Scientist: The target is an NlpC/P60 family protein from Enterobacterales: STSEQQETGKSISRAQLRTGDLVLFRAGSTGRHVGIYLGNNQFVHASTSSGLTISSMDEPYWKKRYNEARRVLSRS

The starting nanobody is: EVQLVESGGGVVQPGGSLRLSCAASGFTFSLYIMYWYRQAAGIERELIASIMPLGIIQYADSVKGRFTISRDNSENTMYLQMNSLRAEDTGLYYCVKDPLFDESVPWGEENRHWGQGTLVTVSS

In silico complex, binder last:
């Protein structure tokens, strides 16, 4: 919802990504899959079978599904 | 069932310190982003600190340098060490679990689990 989007941090461009930013993909059963950016186009996220998994935003599957990024605590 | 129980709040003079604890159960604690929020009377809740898997920590500017978030995955407990407390730090402090890695739950603030809060009063 609109309130949810405004309270989840501020929108971050792909070029401004830094470690700790959330990366969102159009994937998964809800159509919205979230990971934590680690730098170097890598992110950590969970899978049902393996718990935490590191994947690349350059992989075709994730690249095609990339939606946006958010910074929940932008003032540091 | 997810349960989050905050403790450690109290009354303290300006410049003082408090350490808050959040005991968590009902989920695999180490896999989730955890937050501290606070709410003063008549004001919207403020996200003040986050601790993520792999040790990634973030702070709001209002508390940076004064507050330290930490977690002990073996005890399923998150902490907030609050130093140099000010009157404006008065409020209810909430422990919050993010559903980020719940594969079947949409990510968003309405899907977060909240504790009941612990009161911090910084008396002038």

Colleague: Every structure and binding outcome here is predicted rather than measured.

Scientist: With each chain numbered sequentially, what does the binder's CDR3 mutation Glu103 to Asp do?

Colleague: It ranks about the same, so the starting design remains the incumbent. Either residue hydrogen-bonds through its backbone to target Ser29, which probably makes side-chain length unimportant here.

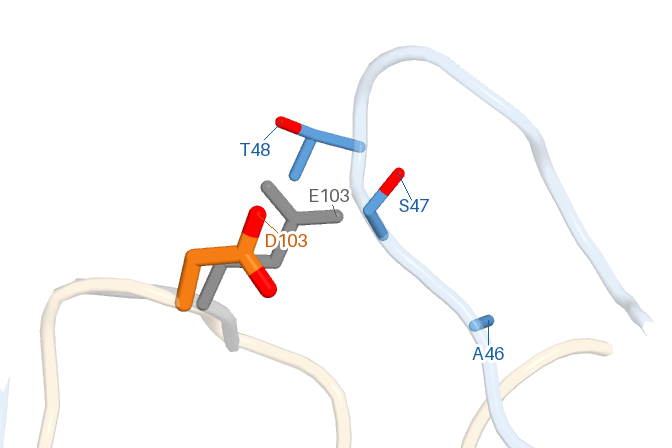
Glu103 to Asp, with the old side chain gray, the new one orange and target Ala46, Ser47 and Thr48 blue. Each close-up shows one of several predicted models, with close polar atoms joined by dashes; the discussion ignores those that don't recur across predictions.

Scientist: What if Glu103 to Asp comes with Phe101 to Leu, also in CDR3?

Colleague: That pair is predicted to bind better and becomes the incumbent. Phe101 lies against target Ile36, His45 and Ala46, whereas leucine follows the strand of Val34, Gly35 and Ile36. Asp103 adds hydrogen bonds to target Thr30 and His33. Since aspartate alone changes little, the leucine seems to matter, perhaps by letting the loop settle differently.

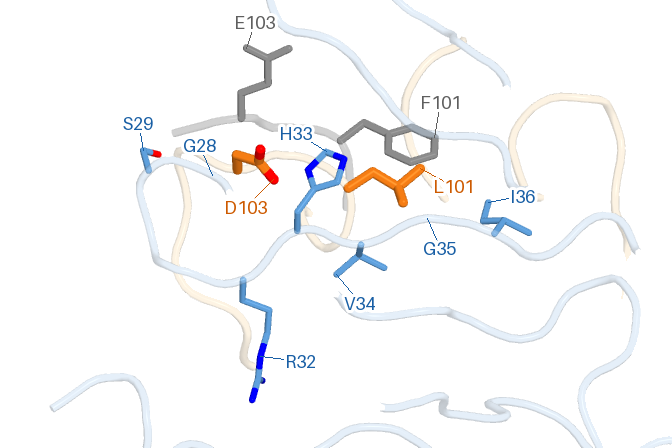
Phe101 to Leu and Glu103 to Asp, with target Ser29 and Arg32 through Ile36.

Scientist: How about Tyr35 to Lys in CDR1, with Leu101 to Tyr?

Colleague: It ranks far worse, and the binder cannot be placed reliably. In the incumbent, Tyr35 only grazes target Val72, while Leu101 covers a nonpolar stretch of strand. Either the new charge or the larger, more polar ring could be responsible.

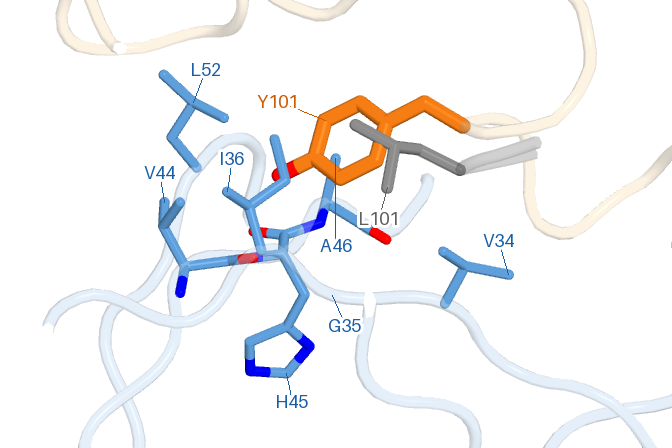
Leu101 to Tyr, with target Val34, Gly35, Ile36 and His45.

Scientist: In CDR2, what comes of Met52 to His and Pro53 to Val?

Colleague: Predicted binding is far worse, with no dependable pose. Met52 normally meets target Gly20 and Ile36, and Pro53 meets Ile36 and Leu52. Histidine brings polarity to that greasy patch, and losing proline may loosen the loop.

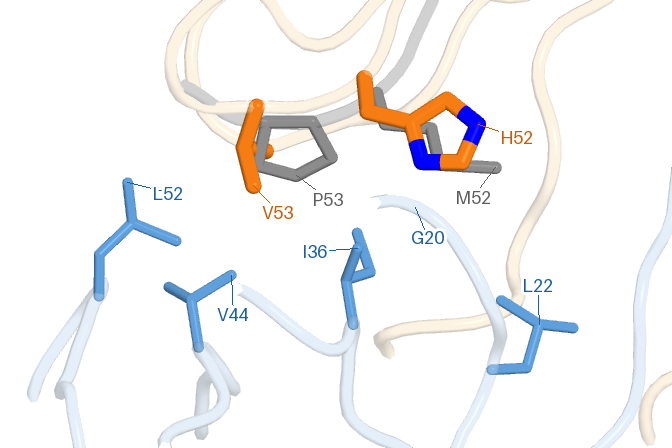
Met52 to His and Pro53 to Val, with target Gly20, Ile36 and Leu52.

Scientist: And Gly108 to His with Arg112 to Ile, in CDR3?

Colleague: This round ranks worse. The original residues merely brush target Gln6 and Thr8, respectively, and neither replacement holds a contact. Elsewhere, binder Pro53 loses target Ile36 and binder Trp107 loses Leu24, suggesting an indirect effect through loop shape.

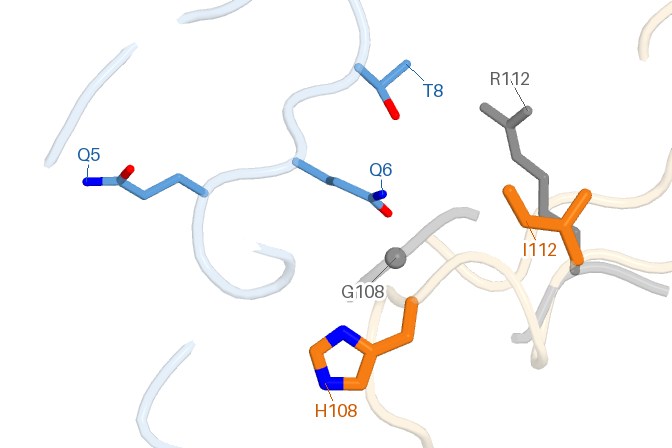
Gly108 to His and Arg112 to Ile, with target Gln5, Gln6 and Thr8.

Scientist: What about Leu101 to Phe together with Trp107 to Tyr?

Colleague: The variant is predicted to bind worse. Phenylalanine reaches more of the target, but tyrosine touches only Val34, where tryptophan spans Thr8, Leu24, Arg32 and Arg70. Binder Asp103 also stops resting against target His33. The smaller ring at 107 may cost useful surface, though neither mutation is isolated.

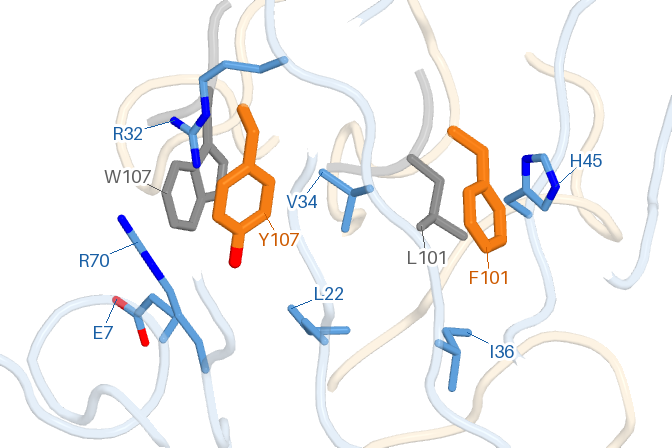
Leu101 to Phe and Trp107 to Tyr, with target Arg32, Val34, Ile36 and Arg70.

Scientist: How do Leu31 to Asn in CDR1 and Ser50 to Leu in CDR2 fare?

Colleague: They rank better, and both are carried forward. Ser50 hardly reaches target Leu73, while leucine nestles against Val72 and Leu73. Asn31 keeps target Leu52 but gives up Gly51. Binder Ile56 also gains target Thr19, and binder Gln58 hydrogen-bonds to the Leu73 backbone. Extra hydrophobic burial plausibly helps, even though binder Glu109 now approaches the like-charged target Glu7, but the credit belongs to the pair.

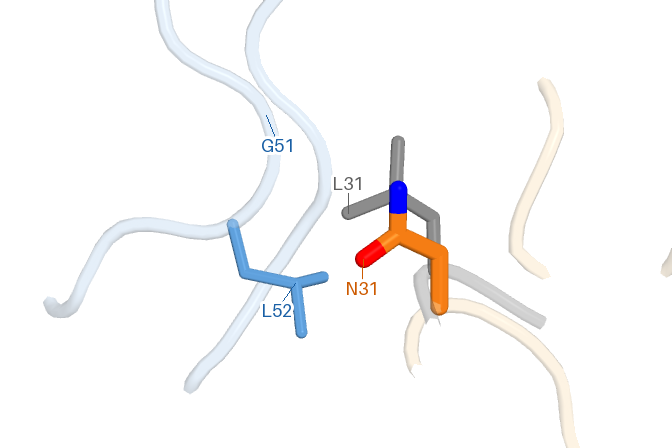
Leu31 to Asn, with target Gly51 and Leu52.

Scientist: From there, what do Leu50 to Tyr and Leu101 to Ile give?

Colleague: A far worse ranking, without a trustworthy pose. Both leucines sit on nonpolar target surface, one at Val72 and Leu73, the other along Val34 to Ile36. Tyrosine may be too bulky, or isoleucine's branch near the backbone may fit poorly.

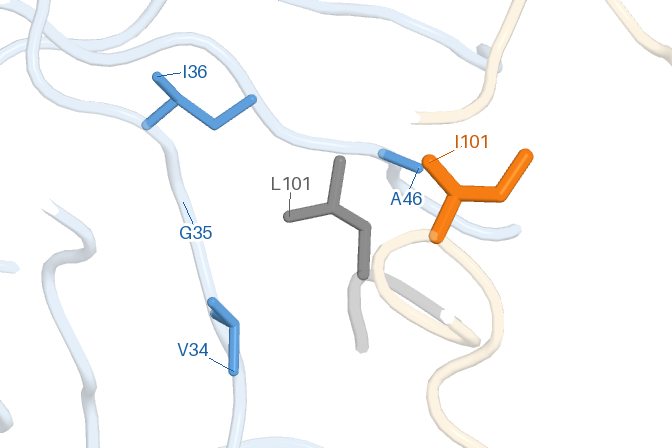
Leu101 to Ile, with target Val34, Gly35, Ile36 and Ala46.

Scientist: And Leu100 to Ile alone, in CDR3?

Colleague: It is predicted to bind better and becomes the incumbent. Leucine touches target Leu22 and Val34, while isoleucine keeps only Val34. The side chain stays hydrophobic and the same size, and the contacts don't explain the gain.

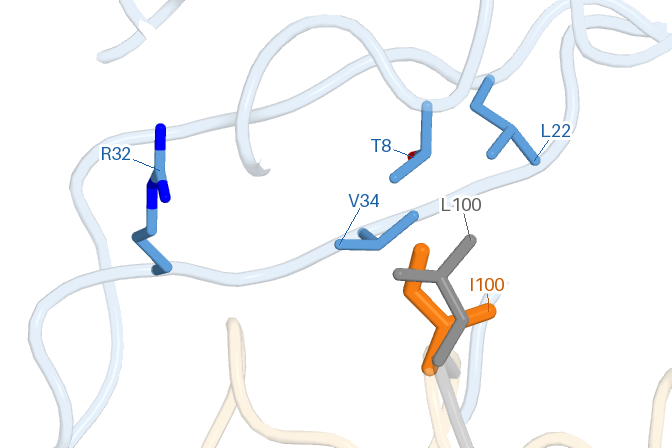
Leu100 to Ile, with target Thr8, Leu22, Arg32 and Val34.

Scientist: What happens with Leu50 to Pro and Tyr59 to Arg in CDR2?

Colleague: The design ranks far worse. Proline keeps target Val72 but loses Leu73, and arginine does not sustain tyrosine's faint touch on Leu73. The binder moves, with its Asn31 leaving target Leu52 and its Leu54 trading Leu38 and Val44 for Leu52. Proline may distort the backbone, although the added charge could also contribute.

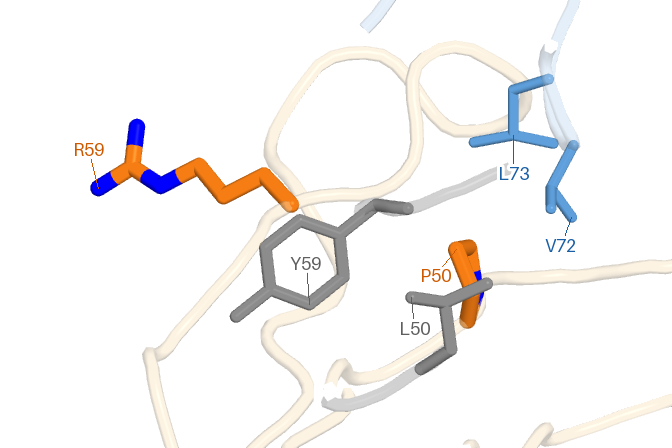
Leu50 to Pro and Tyr59 to Arg, with target Val72 and Leu73.

Scientist: What does Trp107 to Pro do by itself?

Colleague: That one is predicted to bind far worse. In the incumbent, tryptophan lies across target Leu24, Arg32 and Val34, whereas proline finds no lasting partner. This single mutation shows that the position matters, probably through the broad ring, though proline also constrains the loop.

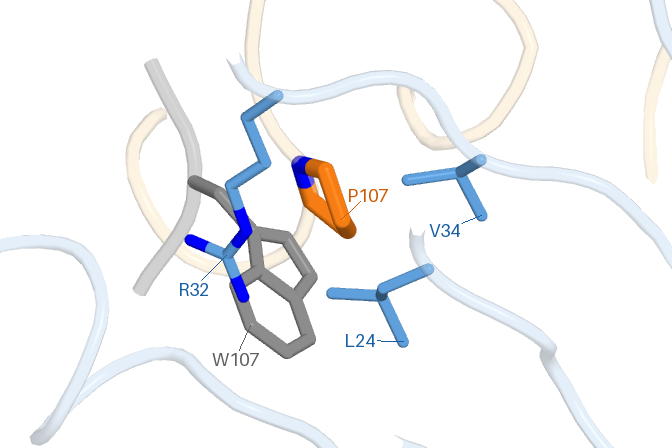
Trp107 to Pro, with the old binder laid onto the new pose beside target Leu24, Arg32 and Val34.

Scientist: How about Pro53 to Val with Ile56 to Val?

Colleague: Together they rank far worse. Position 53 keeps target Leu52 but exchanges Ile36 for Val44. The shorter Val56 loses target Thr19 and only skims Gly20, and binder Leu54 loses Leu38. CDR2 seems to need particular shapes as well as nonpolar character.

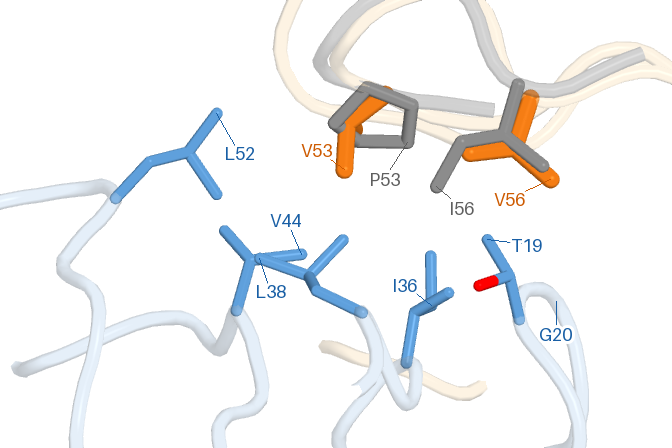
Pro53 to Val and Ile56 to Val, with target Thr19, Ile36, Val44 and Leu52.

Scientist: And Asn31 to Leu with Leu101 to Glu?

Colleague: The prediction is for far worse binding. Leu31 reaches target Ala46, Gly51 and Leu52, but Glu101 leaves the Val34 to Ile36 strand and scarcely meets Arg32. The binder repositions, shedding contacts with target Thr19, His33 and Leu38. A likely cause is the cost of burying a carboxylate against nonpolar surface.

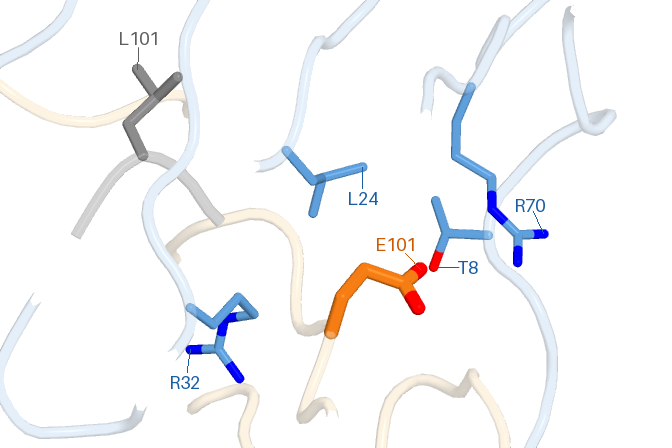
Leu101 to Glu, with the old binder laid onto the new pose beside target Thr8, Leu24, Arg32 and Arg70.

Scientist: What follows from Met52 to Trp and Ile100 to Phe?

Colleague: This round ranks far worse and yields no convincing complex. Met52 fits against target Gly20 and Ile36, and Ile100 against Val34. A rigid aromatic ring might crowd either site.

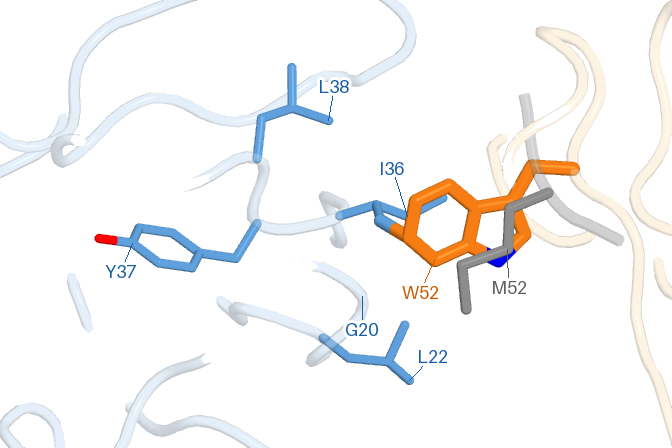
Met52 to Trp, with target Gly20, Leu22, Ile36 and Leu38.

Scientist: What about Gln58 to Phe alone, in CDR2?

Colleague: It is predicted to bind far worse, and its placement is uncertain. Glutamine both leans on target Leu73 and hydrogen-bonds to its backbone. A phenyl ring cannot make that bond, so the loss may reflect the missing amide, the added bulk or both.

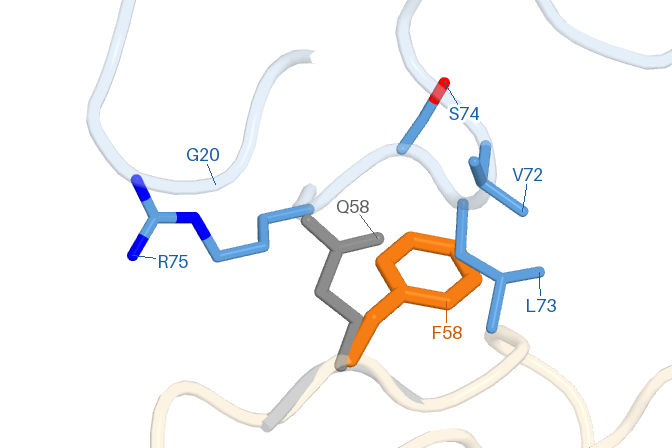
Gln58 to Phe, with the variant laid onto the earlier pose beside target Val72, Leu73 and Ser74.

Scientist: How do Leu101 to Phe and Asp103 to Gln compare with the incumbent?

Colleague: They rank far worse. Phenylalanine keeps the strand contacts and adds target His45 and Ala46. Glutamine loses the hydrogen bond to target His33 but forms others with Thr30, Val34 and Ala46, and the binder sits differently. The contacts look richer, so they don't readily explain the drop.

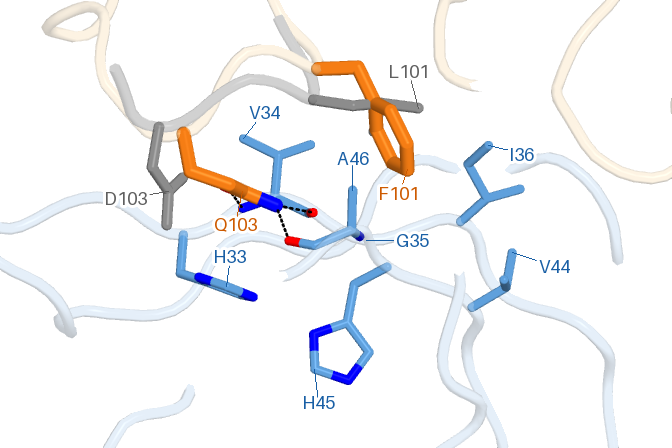
Leu101 to Phe and Asp103 to Gln, with target His33, Val34, His45 and Ala46.

Scientist: And Met52 to Trp paired with Leu54 to Asp?

Colleague: Predicted binding is far worse, and no reliable arrangement emerges. Leu54 ordinarily covers target Leu38 and Val44, which are poor partners for a charge. Tryptophan may also crowd methionine's place by target Gly20 and Ile36, but it is never tried alone.

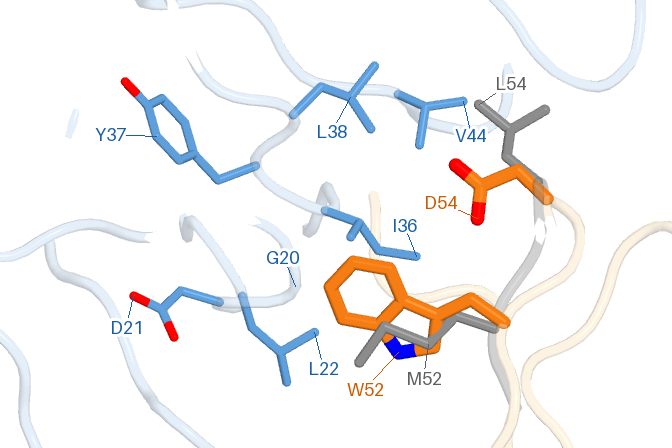
Met52 to Trp and Leu54 to Asp, with the variant laid onto the earlier pose beside target Gly20, Ile36, Leu38 and Val44.

Scientist: What do Leu54 to Val and Asp103 to Glu do?

Colleague: They rank worse, so the incumbent stays. Valine retains target Val44 but loses Leu38, while glutamate preserves the hydrogen bond and packing with His33. Binder Ile56 gains target Gly20. The shorter reach at 54 is a plausible cost, though glutamate may share the blame.

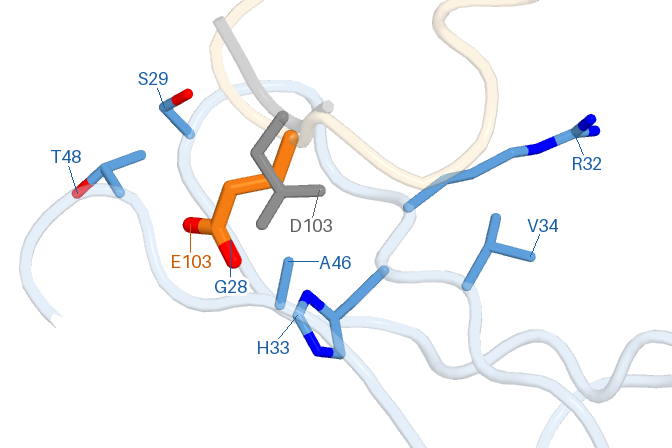
Asp103 to Glu, with target Ser29, Arg32, His33 and Val34.

Scientist: Which design comes out best overall?

Colleague: The one carrying Leu31 to Asn, Ser50 to Leu, Leu100 to Ile, Phe101 to Leu and Glu103 to Asp. It ranks far better than the start, and its interface is predicted with moderate confidence.

Its sequence is: EVQLVESGGGVVQPGGSLRLSCAASGFTFSNYIMYWYRQAAGIERELIALIMPLGIIQYADSVKGRFTISRDNSENTMYLQMNSLRAEDTGLYYCVKDPILDDSVPWGEENRHWGQGTLVTVSS

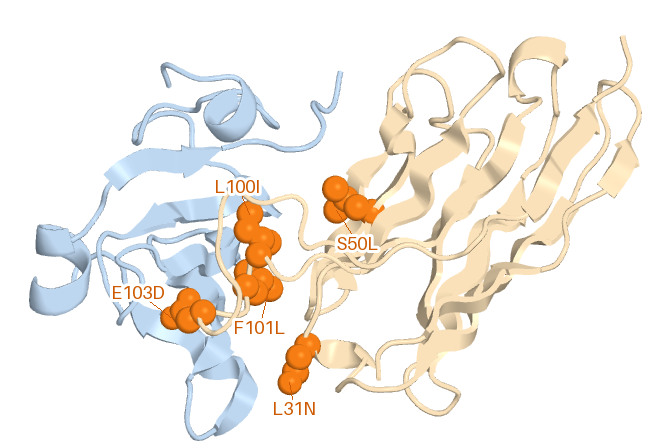
The whole final complex, with the target pale blue, the binder pale orange and side chains that differ from the start as orange spheres.

Scientist: So what does this target want from a binder?

Colleague: The predictions favor medium-sized nonpolar side chains over the target's strands. In CDR3, Ile100 and Leu101 cover target Val34 to Ile36. In CDR2, Met52, Pro53 and Leu54 cover target Gly20, Ile36, Leu38, Val44 and Leu52. Binder Leu50 and Ile56 extend this to the target's loops, at Val72 and Leu73 and at Thr19.

They also favor a broad tryptophan ring at binder position 107 and two hydrogen-bonding side chains, Gln58 for the backbone of target Leu73 and Asp103 for target His33. The evidence is cleanest for Gln58, Ile100 and Trp107, where single mutations change the ranking.

Avoid proline at 107 and phenylalanine at 58. More tentatively, because they come from paired mutations, the predictions disfavor charges at 54 or 101, aromatic rings at 50, 52, 100 or 101, shorter side chains at 54 or 56, and replacing Pro53. Fit appears to matter more than how many target residues a side chain touches.